Student: The target is a helix-turn-helix protein from Bacillales: MNTPDHDFGQYLKKLRKAAGLTVNELAEKVSVSQPYISNIENGKRGAPSLKKLKKFAEPLGVSYQHLMYEAGYWDLLSSVDEKYTEGDLGATLHKKKVVFGEHELTDDDKKLVVMFLKALVEGRDN

The starting minibinder is: SDRRAARRFQRRILRAAEEIERSPGDRAAVARALRELERIERELVRAVDRIEETPETVRDVVLLMFALLIFKRLAKRLLAR

Structure prediction before any mutation:
Amino acid sequence: MNTPDHDFGQYLKKLRKAAGLTVNELAEKVSVSQPYISNIENGKRGAPSLKKLKKFAEPLGVSYQHLMYEAGYWDLLSSVDEKYTEGDLGATLHKKKVVFGEHELTDDDKKLVVMFLKALVEGRDN
Amino acid sequence: SDRRAARRFQRRILRAAEEIERSPGDRAAVARALRELERIERELVRAVDRIEETPETVRDVVLLMFALLIFKRLAKRLLAR
Repeated sequence: MNTPDHDFGQYLKKLRKAAGLTVNELAEKVSVSQPYISNIENGKRGAPSLKKLKKFAEPLGVSYQHLMYEAGYWDLLSSVDEKYTEGDLGATLHKKKVVFGEHELTDDDKKLVVMFLKALVEGRDN
Repeated sequence: SDRRAARRFQRRILRAAEEIERSPGDRAAVARALRELERIERELVRAVDRIEETPETVRDVVLLMFALLIFKRLAKRLLAR
């Protein structure tokens, strides 16, 4: 059975081996126990918290943002409006009150989303 | 608070993004915005050590990191042409 924890664990194991590190060596570099690493790699433990996850970036030679992506943190951004989706994201953002999970979007949050969408479109054209 | 700090990061990111949007052909302006985005990223990564990780603050950090990734990518692409 492939779960999100199993998928991240397999990814972590692949990166560790590509970096030439044993479980013990990675555990030492990140300041965690060997069982912590092995349990994640086997899918018995979920991805690290944000604080612990950032410590993995340098030893594994990948960006913090990429680790966040593979750990499923980016999914927090995509699942927010599944319950409230009434069309494209633009239509949702025109509403008087917009929520992201249990968090109401501020005007600054909405601007960030709009600027993100603009950046994707305009960057493609250049 | 951690939420207030996140909003300050957000405003700085928006300001840098607006500078890029306003003048995408102005290489000096885009370069300044890229340097600011990189500074914000370093500051945010350091701030992660001090935050209380709640569902709300985790979402704040994820959103900010995502925005930084995209706007840095845009800026770099504009500077490469």

Tutor: All structures and effects here come from computation, and none from experiment.

Student: What happens when the binder takes valine 45 to threonine, alanine 67 to methionine and isoleucine 70 to threonine?

Tutor: Predicted affinity is about the same, so the start remains the running best. In helix 2, Thr45 keeps the backbone hydrogen bond to target Lys54 but loses target Tyr64. In helix 3, Thr70 gives up target Phe116 while Met67 reaches target Ala119, perhaps offsetting the losses.

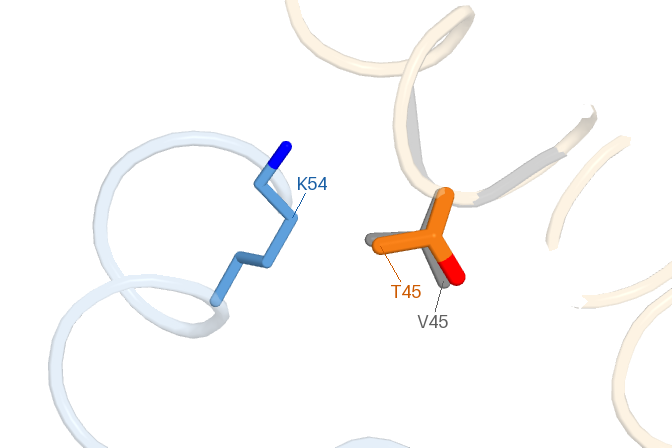
Valine 45 to threonine beside target Lys54, with the old side chain gray, the new one orange and the target blue. Throughout, dashed lines are the polar contacts of just the one model drawn; the text follows the consensus of the predictions, so the two can differ.

Student: And glutamate 41 to serine, valine 48 to glycine and isoleucine 51 to valine?

Tutor: This design is far less likely to bind, by the model, and has no reliable placement. Glu41 had hydrogen-bonded to target Gln65, Val48 had rested against target Leu50, Lys51 and Lys54, and loop residue Ile51 had bonded to Lys51 through the backbone. Glycine removes that packing and may loosen helix 2.

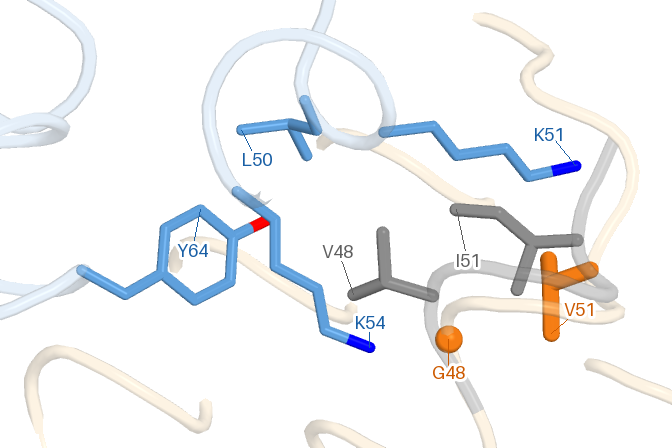
Valine 48 to glycine and isoleucine 51 to valine, with target Leu50, Lys51, Lys54 and Tyr64.

Student: What about leucine 14 to arginine, leucine 63 to alanine and methionine 65 to leucine?

Tutor: Computed binding goes up, making this the running best. Leu65 keeps methionine's contacts with target Tyr64, Gln65 and Met68 and adds a backbone hydrogen bond to Gln65. Ala63 still meets target Leu77, while Arg14 in helix 1 only grazes the target. The binder shifts, bringing its Phe66 off target Phe116 and onto Met68 and Tyr69. Helix 3 may sit better, though no single mutation can be credited.

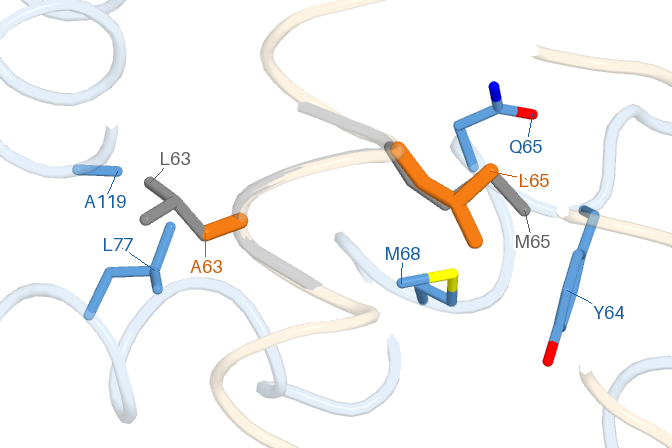
Methionine 65 to leucine and leucine 63 to alanine, with target Tyr64, Gln65, Met68 and Leu77.

Student: How do leucine 65 to threonine, leucine 69 to asparagine and arginine 77 to glutamine fare?

Tutor: The predicted effect is negative. Thr65 loses target Tyr64 and the bond to target Gln65, and Asn69 no longer lies against Gln65. Binder position 77 makes no lasting contact either way. These polar replacements probably cover the surface less well than leucine.

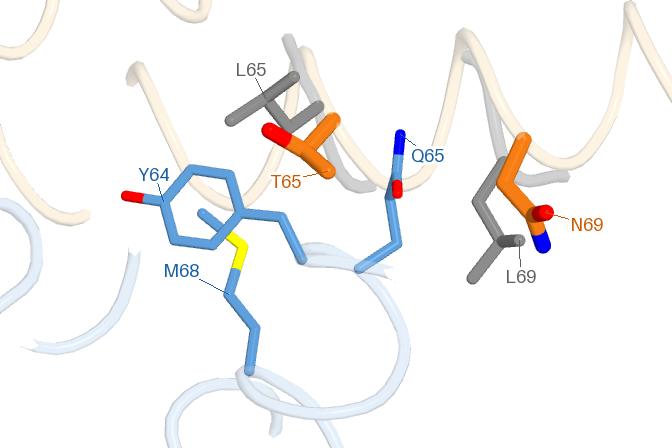
Leucine 65 to threonine and leucine 69 to asparagine, with target Tyr64, Gln65 and Met68.

Student: Suppose we take arginine 7 to lysine, glutamate 41 to arginine and phenylalanine 71 to lysine?

Tutor: The calculation strongly disfavors that and finds no convincing arrangement. Arg7 had only brushed the target, but Glu41 had bonded to target Gln65 and Phe71 had leaned on target Phe116. Long, positive side chains may suit neither site.

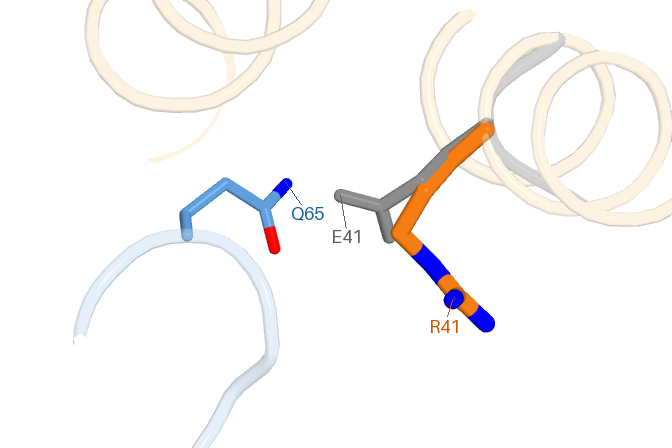
Glutamate 41 to arginine, overlaid on the earlier pose beside target Gln65.

Student: What of arginine 59 to lysine, valine 62 to arginine and isoleucine 70 to methionine?

Tutor: Predicted affinity is far lower, with no dependable pose. Val62 had nestled among target Met68, Tyr73 and Leu77, where a bulky, charged arginine is probably costly. The other two mutations are milder, but Ile70 had contacted target Leu112 and Phe116, so its replacement could contribute.

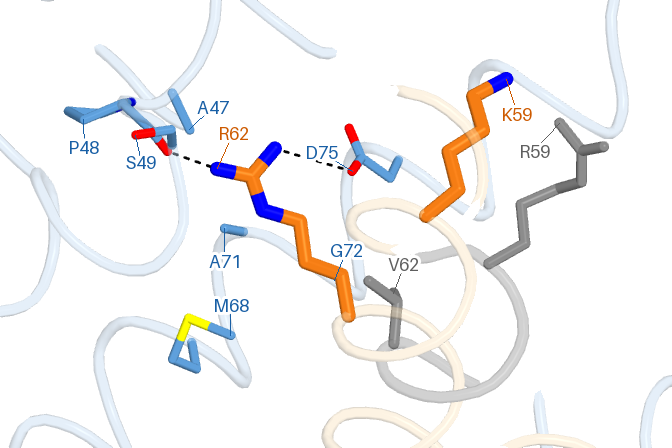
Valine 62 to arginine and arginine 59 to lysine, with target residues including Ser49, Met68 and Asp75.

Student: And glutamine 10 to arginine, isoleucine 51 to phenylalanine and phenylalanine 71 to leucine?

Tutor: Computed binding hardly moves, and the running best stands. Arg10 stays against target Gly123 but loses glutamine's hydrogen bond to the backbone of target Ala119, and Leu71 leaves target Phe116. Phe51 retains the backbone bond to target Lys51, which needs no particular side chain. Binder Asp49 also bonds to Lys51 now, possibly compensating.

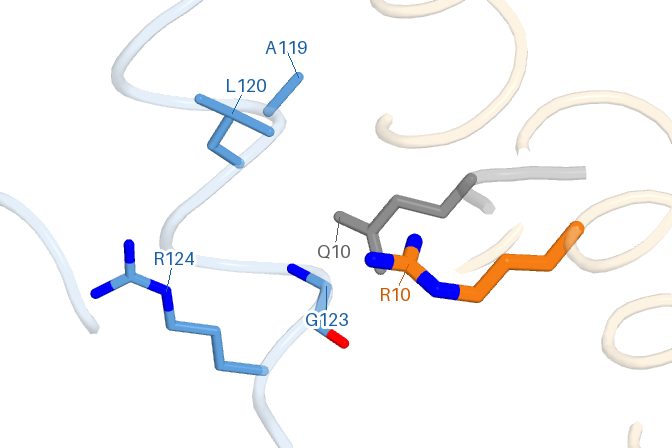
Glutamine 10 to arginine, with target Ala119, Leu120, Gly123 and Arg124.

Student: How about arginine 7 to glutamate, alanine 63 to leucine and leucine 65 to alanine?

Tutor: The design is less likely to bind, by the model. Glu7 loses a faint contact and Leu63 adds target Phe116. Ala65, however, trades target Tyr64 and Gln65 for Trp74, and binder Val62 and Phe66 both slip off target Met68. Alanine may be too small to seat helix 3.

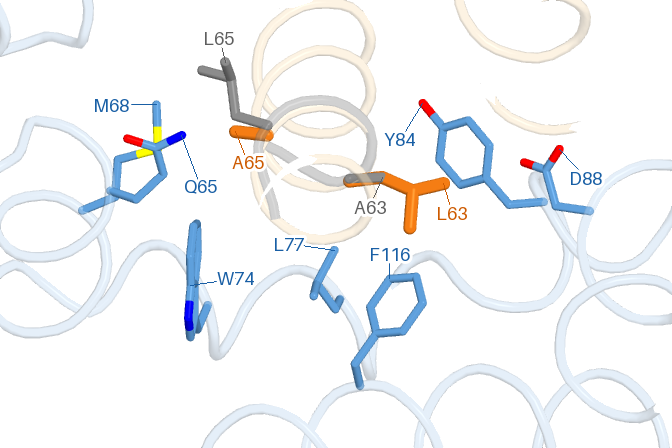
Leucine 65 to alanine and alanine 63 to leucine, with target Gln65, Met68, Trp74, Leu77 and Phe116.

Student: What do glutamate 53 to aspartate, valine 62 to alanine and leucine 69 to isoleucine do?

Tutor: The predicted effect is strongly negative. In the loop, the shorter Asp53 loses the hydrogen bond to target Lys51's backbone. Ala62 only skims target Met68, Tyr73 and Leu77, while Ile69 stays on target Gln65. Together with the arginine design, this suggests position 62 needs a medium-sized hydrophobic side chain.

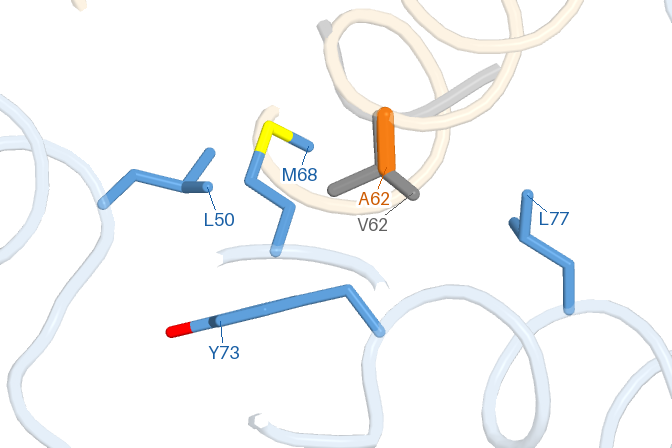
Valine 62 to alanine, with target Leu50, Met68, Tyr73 and Leu77.

Student: And isoleucine 13 to methionine with phenylalanine 66 to isoleucine?

Tutor: Predicted affinity is lower. Binder position 13 has no stable contact before or after. Phe66 had spanned target Met68, Tyr69 and Trp74, whereas Ile66 reaches Trp74 and Leu77, and binder Leu65 comes away from target Gln65. A flat ring probably matches this aromatic patch better.

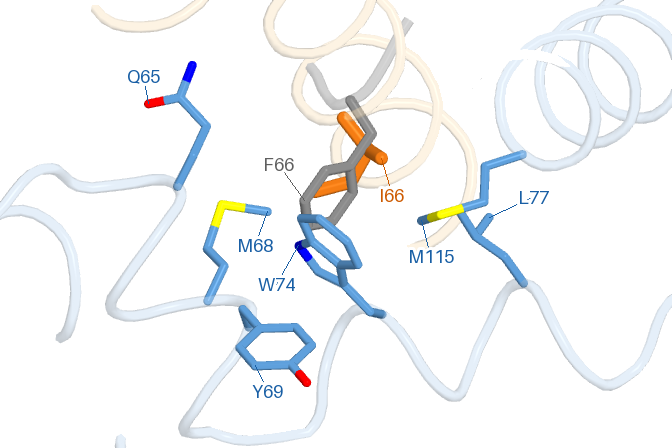
Phenylalanine 66 to isoleucine, with target Met68, Tyr69, Trp74 and Leu77.

Student: What about glutamine 10 to glycine with phenylalanine 71 to leucine?

Tutor: The calculation favors the pair, which becomes the running best. Gly10 gives up target Ala119 and Gly123, Leu71 keeps target Phe116, and binder Phe66 gains target Tyr73. Leu71 also appeared in a neutral design, so removing the side chain at 10 may help the binder settle, but the contacts leave the cause uncertain.

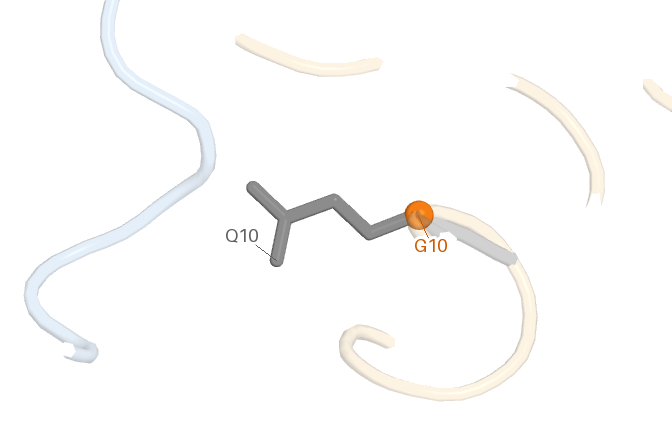
Glutamine 10 to glycine, with no target residue near enough to draw.

Student: How do arginine 7 to glutamine and leucine 65 to methionine compare?

Tutor: Computed binding goes down. Gln7 loses a glancing contact with target His103. Met65 still lies against target Tyr64, Gln65 and Met68, but the backbone bond to Gln65 disappears. Leucine, being less flexible, may hold the helix in better register.

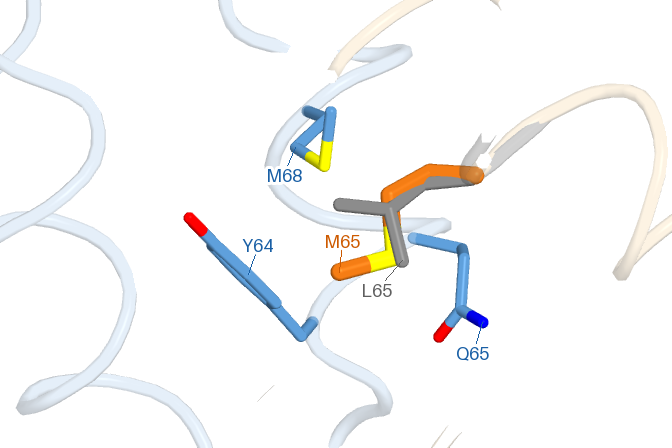
Leucine 65 to methionine, with target Tyr64, Gln65 and Met68.

Student: Suppose we take glutamate 53 to glutamine, valine 58 to isoleucine and leucine 64 to phenylalanine?

Tutor: That is disfavored by the calculation. Gln53 loses glutamate's hydrogen bonds to the backbone of target Leu50 and Lys51, plausibly because a neutral amide is a weaker acceptor. In helix 3, Ile58 keeps Leu50 but loses target Tyr73, and Phe64 merely grazes target Arg124. New helix 1 contacts apparently fail to compensate.

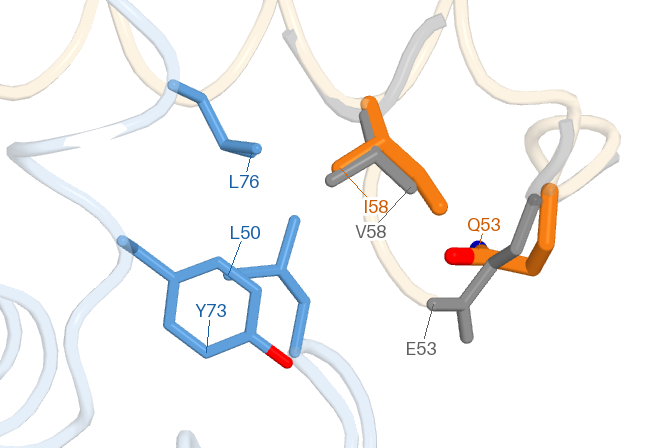
Valine 58 to isoleucine and glutamate 53 to glutamine, with target Leu50, Tyr73 and Leu76.

Student: And aspartate 60 to tyrosine, leucine 64 to aspartate and phenylalanine 66 to methionine?

Tutor: By the model, this design is much less likely to bind. Tyr60 settles against target Arg124 and Asp64 forms a salt bridge with it, but Met66 keeps only target Trp74, losing Met68, Tyr69 and Tyr73. The lost aromatic packing probably outweighs those gains.

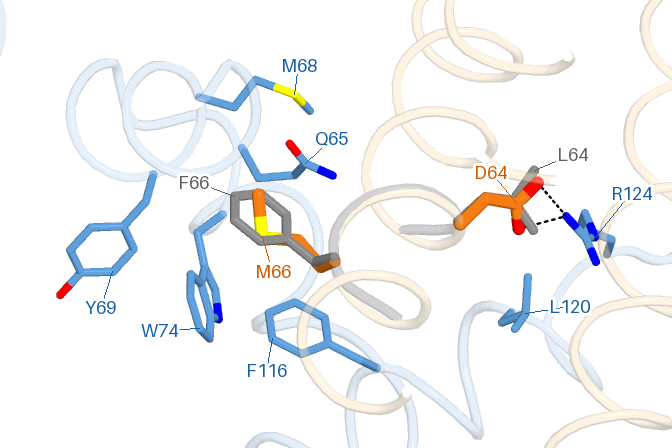
Phenylalanine 66 to methionine and leucine 64 to aspartate, with target Met68, Tyr69, Trp74 and Arg124.

Student: What of arginine 7 to glutamine with leucine 69 to glutamine?

Tutor: The predicted effect is negative. Gln7 again leaves target His103, Gln69 scarcely reaches target Gln65, and binder Val62 loses target Leu50 and Met68. As with asparagine, a polar residue at 69 may pack poorly, though Gln7 could share responsibility.

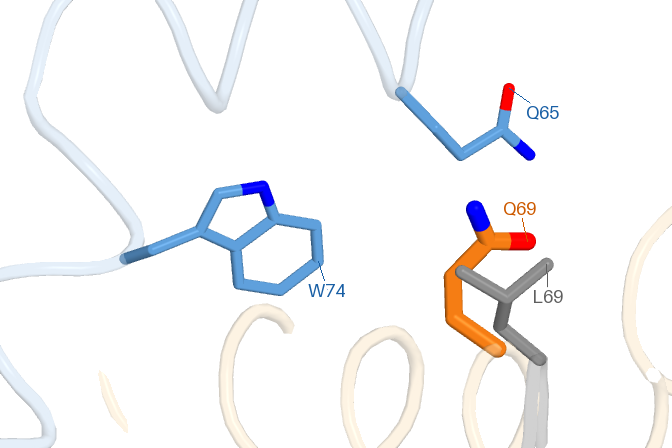
Leucine 69 to glutamine, with target Gln65 and Trp74.

Student: How about glutamate 19 to arginine and valine 45 to isoleucine?

Tutor: Predicted affinity is essentially unchanged, and neither is carried forward. Binder position 19 stays clear of the target. Ile45 keeps the backbone bond and packing with target Lys54 and adds target Tyr64, while binder Phe66 loses target Tyr73. Position 45 seems tolerant of similar branched side chains.

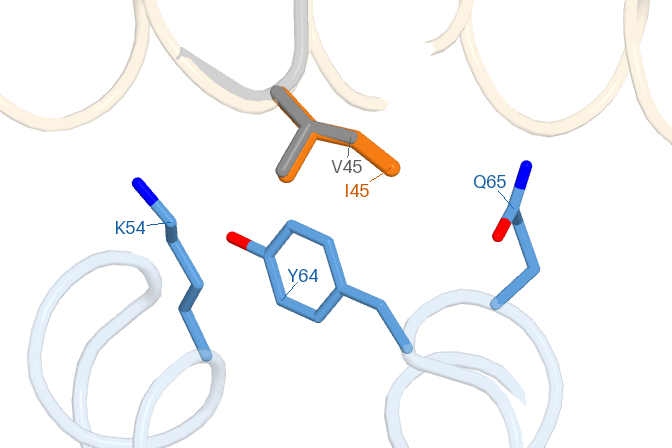
Valine 45 to isoleucine, with target Lys54, Tyr64 and Gln65.

Student: And alanine 17 to valine, leucine 65 to alanine and leucine 69 to isoleucine?

Tutor: Computed binding goes down. Val17 in helix 1 finds target Leu89 and Ile69 adds target Phe100, but Ala65 retains only target Met68. As before, shrinking position 65 probably costs support from target Tyr64 and Gln65.

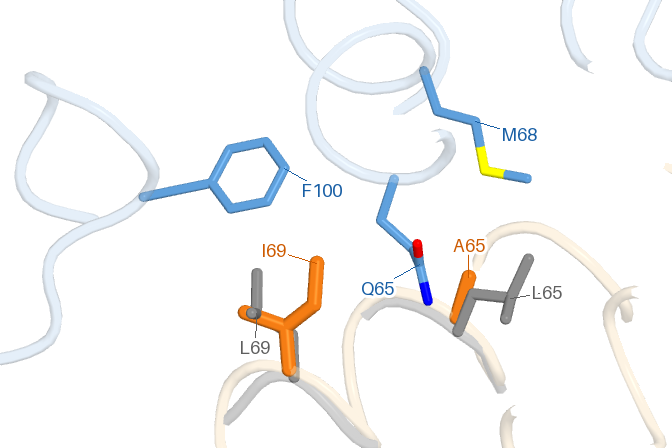
Leucine 65 to alanine and leucine 69 to isoleucine, with target Gln65, Met68 and Phe100.

Student: What happens with valine 48 to methionine and arginine 59 to asparagine?

Tutor: Predicted affinity drops sharply, and the binder's placement becomes uncertain. Val48 had fitted against target Lys51 and Lys54, while Arg59 had only brushed the target. Methionine may be too long where glycine was too small, although every design altering Arg59 also does badly.

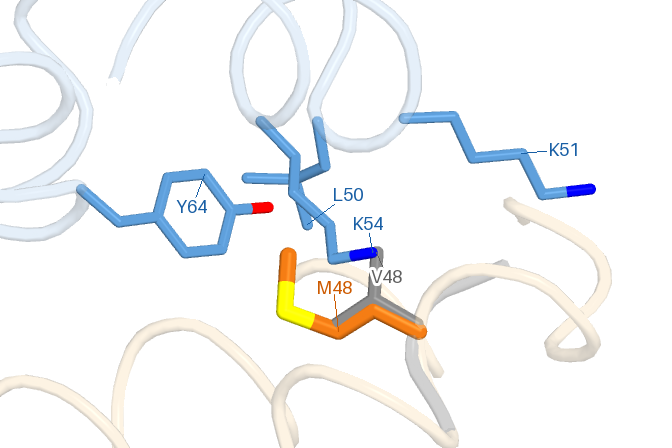
Valine 48 to methionine, overlaid on the earlier pose with target Leu50, Lys51, Lys54 and Tyr64.

Student: And arginine 4 to glutamate, glutamate 41 to asparagine and leucine 69 to alanine?

Tutor: The design is more likely to bind, by the model, and becomes the running best. Position 4 stays off the target, Asn41 preserves the hydrogen bond to target Gln65, and Ala69 touches both Gln65 and target Phe100. The binder shifts: Glu53 loses its backbone bonds, but Arg7, Arg11 and Ile13 gain target Leu120, Val121 and Leu117, respectively. A small nonpolar residue at 69 may permit a closer fit, though its effect is not isolated.

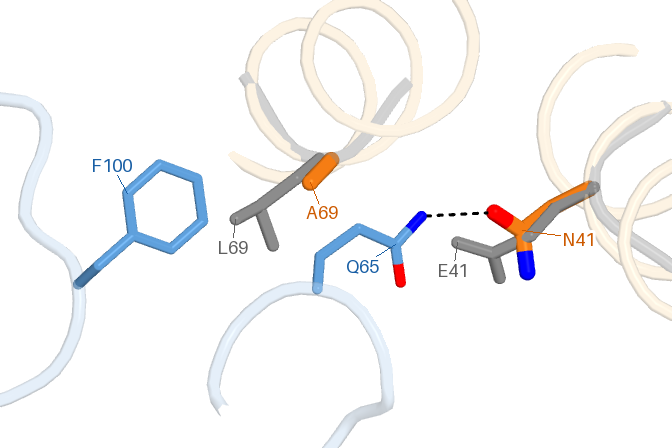
Leucine 69 to alanine and glutamate 41 to asparagine, with target Gln65 and Phe100.

Student: Which design is best overall?

Tutor: That last one, with a confidently modelled interface and far higher predicted affinity than the start. It carries Glu4, Gly10, Arg14, Asn41, Ala63, Leu65, Ala69 and Leu71: SDREAARRFGRRIRRAAEEIERSPGDRAAVARALRELERINRELVRAVDRIEETPETVRDVVALLFALAILKRLAKRLLAR

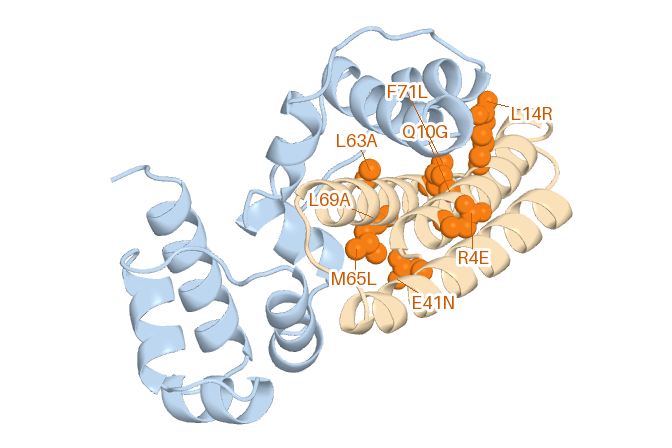
The final complex, with the target pale blue, the binder pale orange and side chains differing from the start as orange spheres.

Student: What does this target want from a binder?

Tutor: The predictions favor a closely fitted hydrophobic face on helix 3, although the mutations come in groups, so each preference is an inference. That means valine at 62 against target Leu50, Met68, Tyr73 and Leu77, leucine at 65 against target Tyr64, Gln65 and Met68, and an aromatic ring at 66 among target Tyr69, Tyr73, Trp74 and Phe100. Alanines at 63 and 69 accompany improvements, and Ile70 ends up in a hydrophobic pocket that includes target Leu93, Val98 and Phe100.

On helix 2, the calculation favors compact valine at 48 beside target Lys51 and Lys54, and asparagine or glutamate at 41 to bond with target Gln65. Helix 1 adds packing around target Leu117, Leu120 and Val121, while binder Arg14, Asp49 and Asp60 form salt bridges with target Glu122, Lys54 and Arg124, respectively.

The predictions argue against resizing 48 or 62, putting charge at 62 or 71, placing polar residues at 65 or 69, shrinking 65, and giving up the ring at 66, even in exchange for a new salt bridge.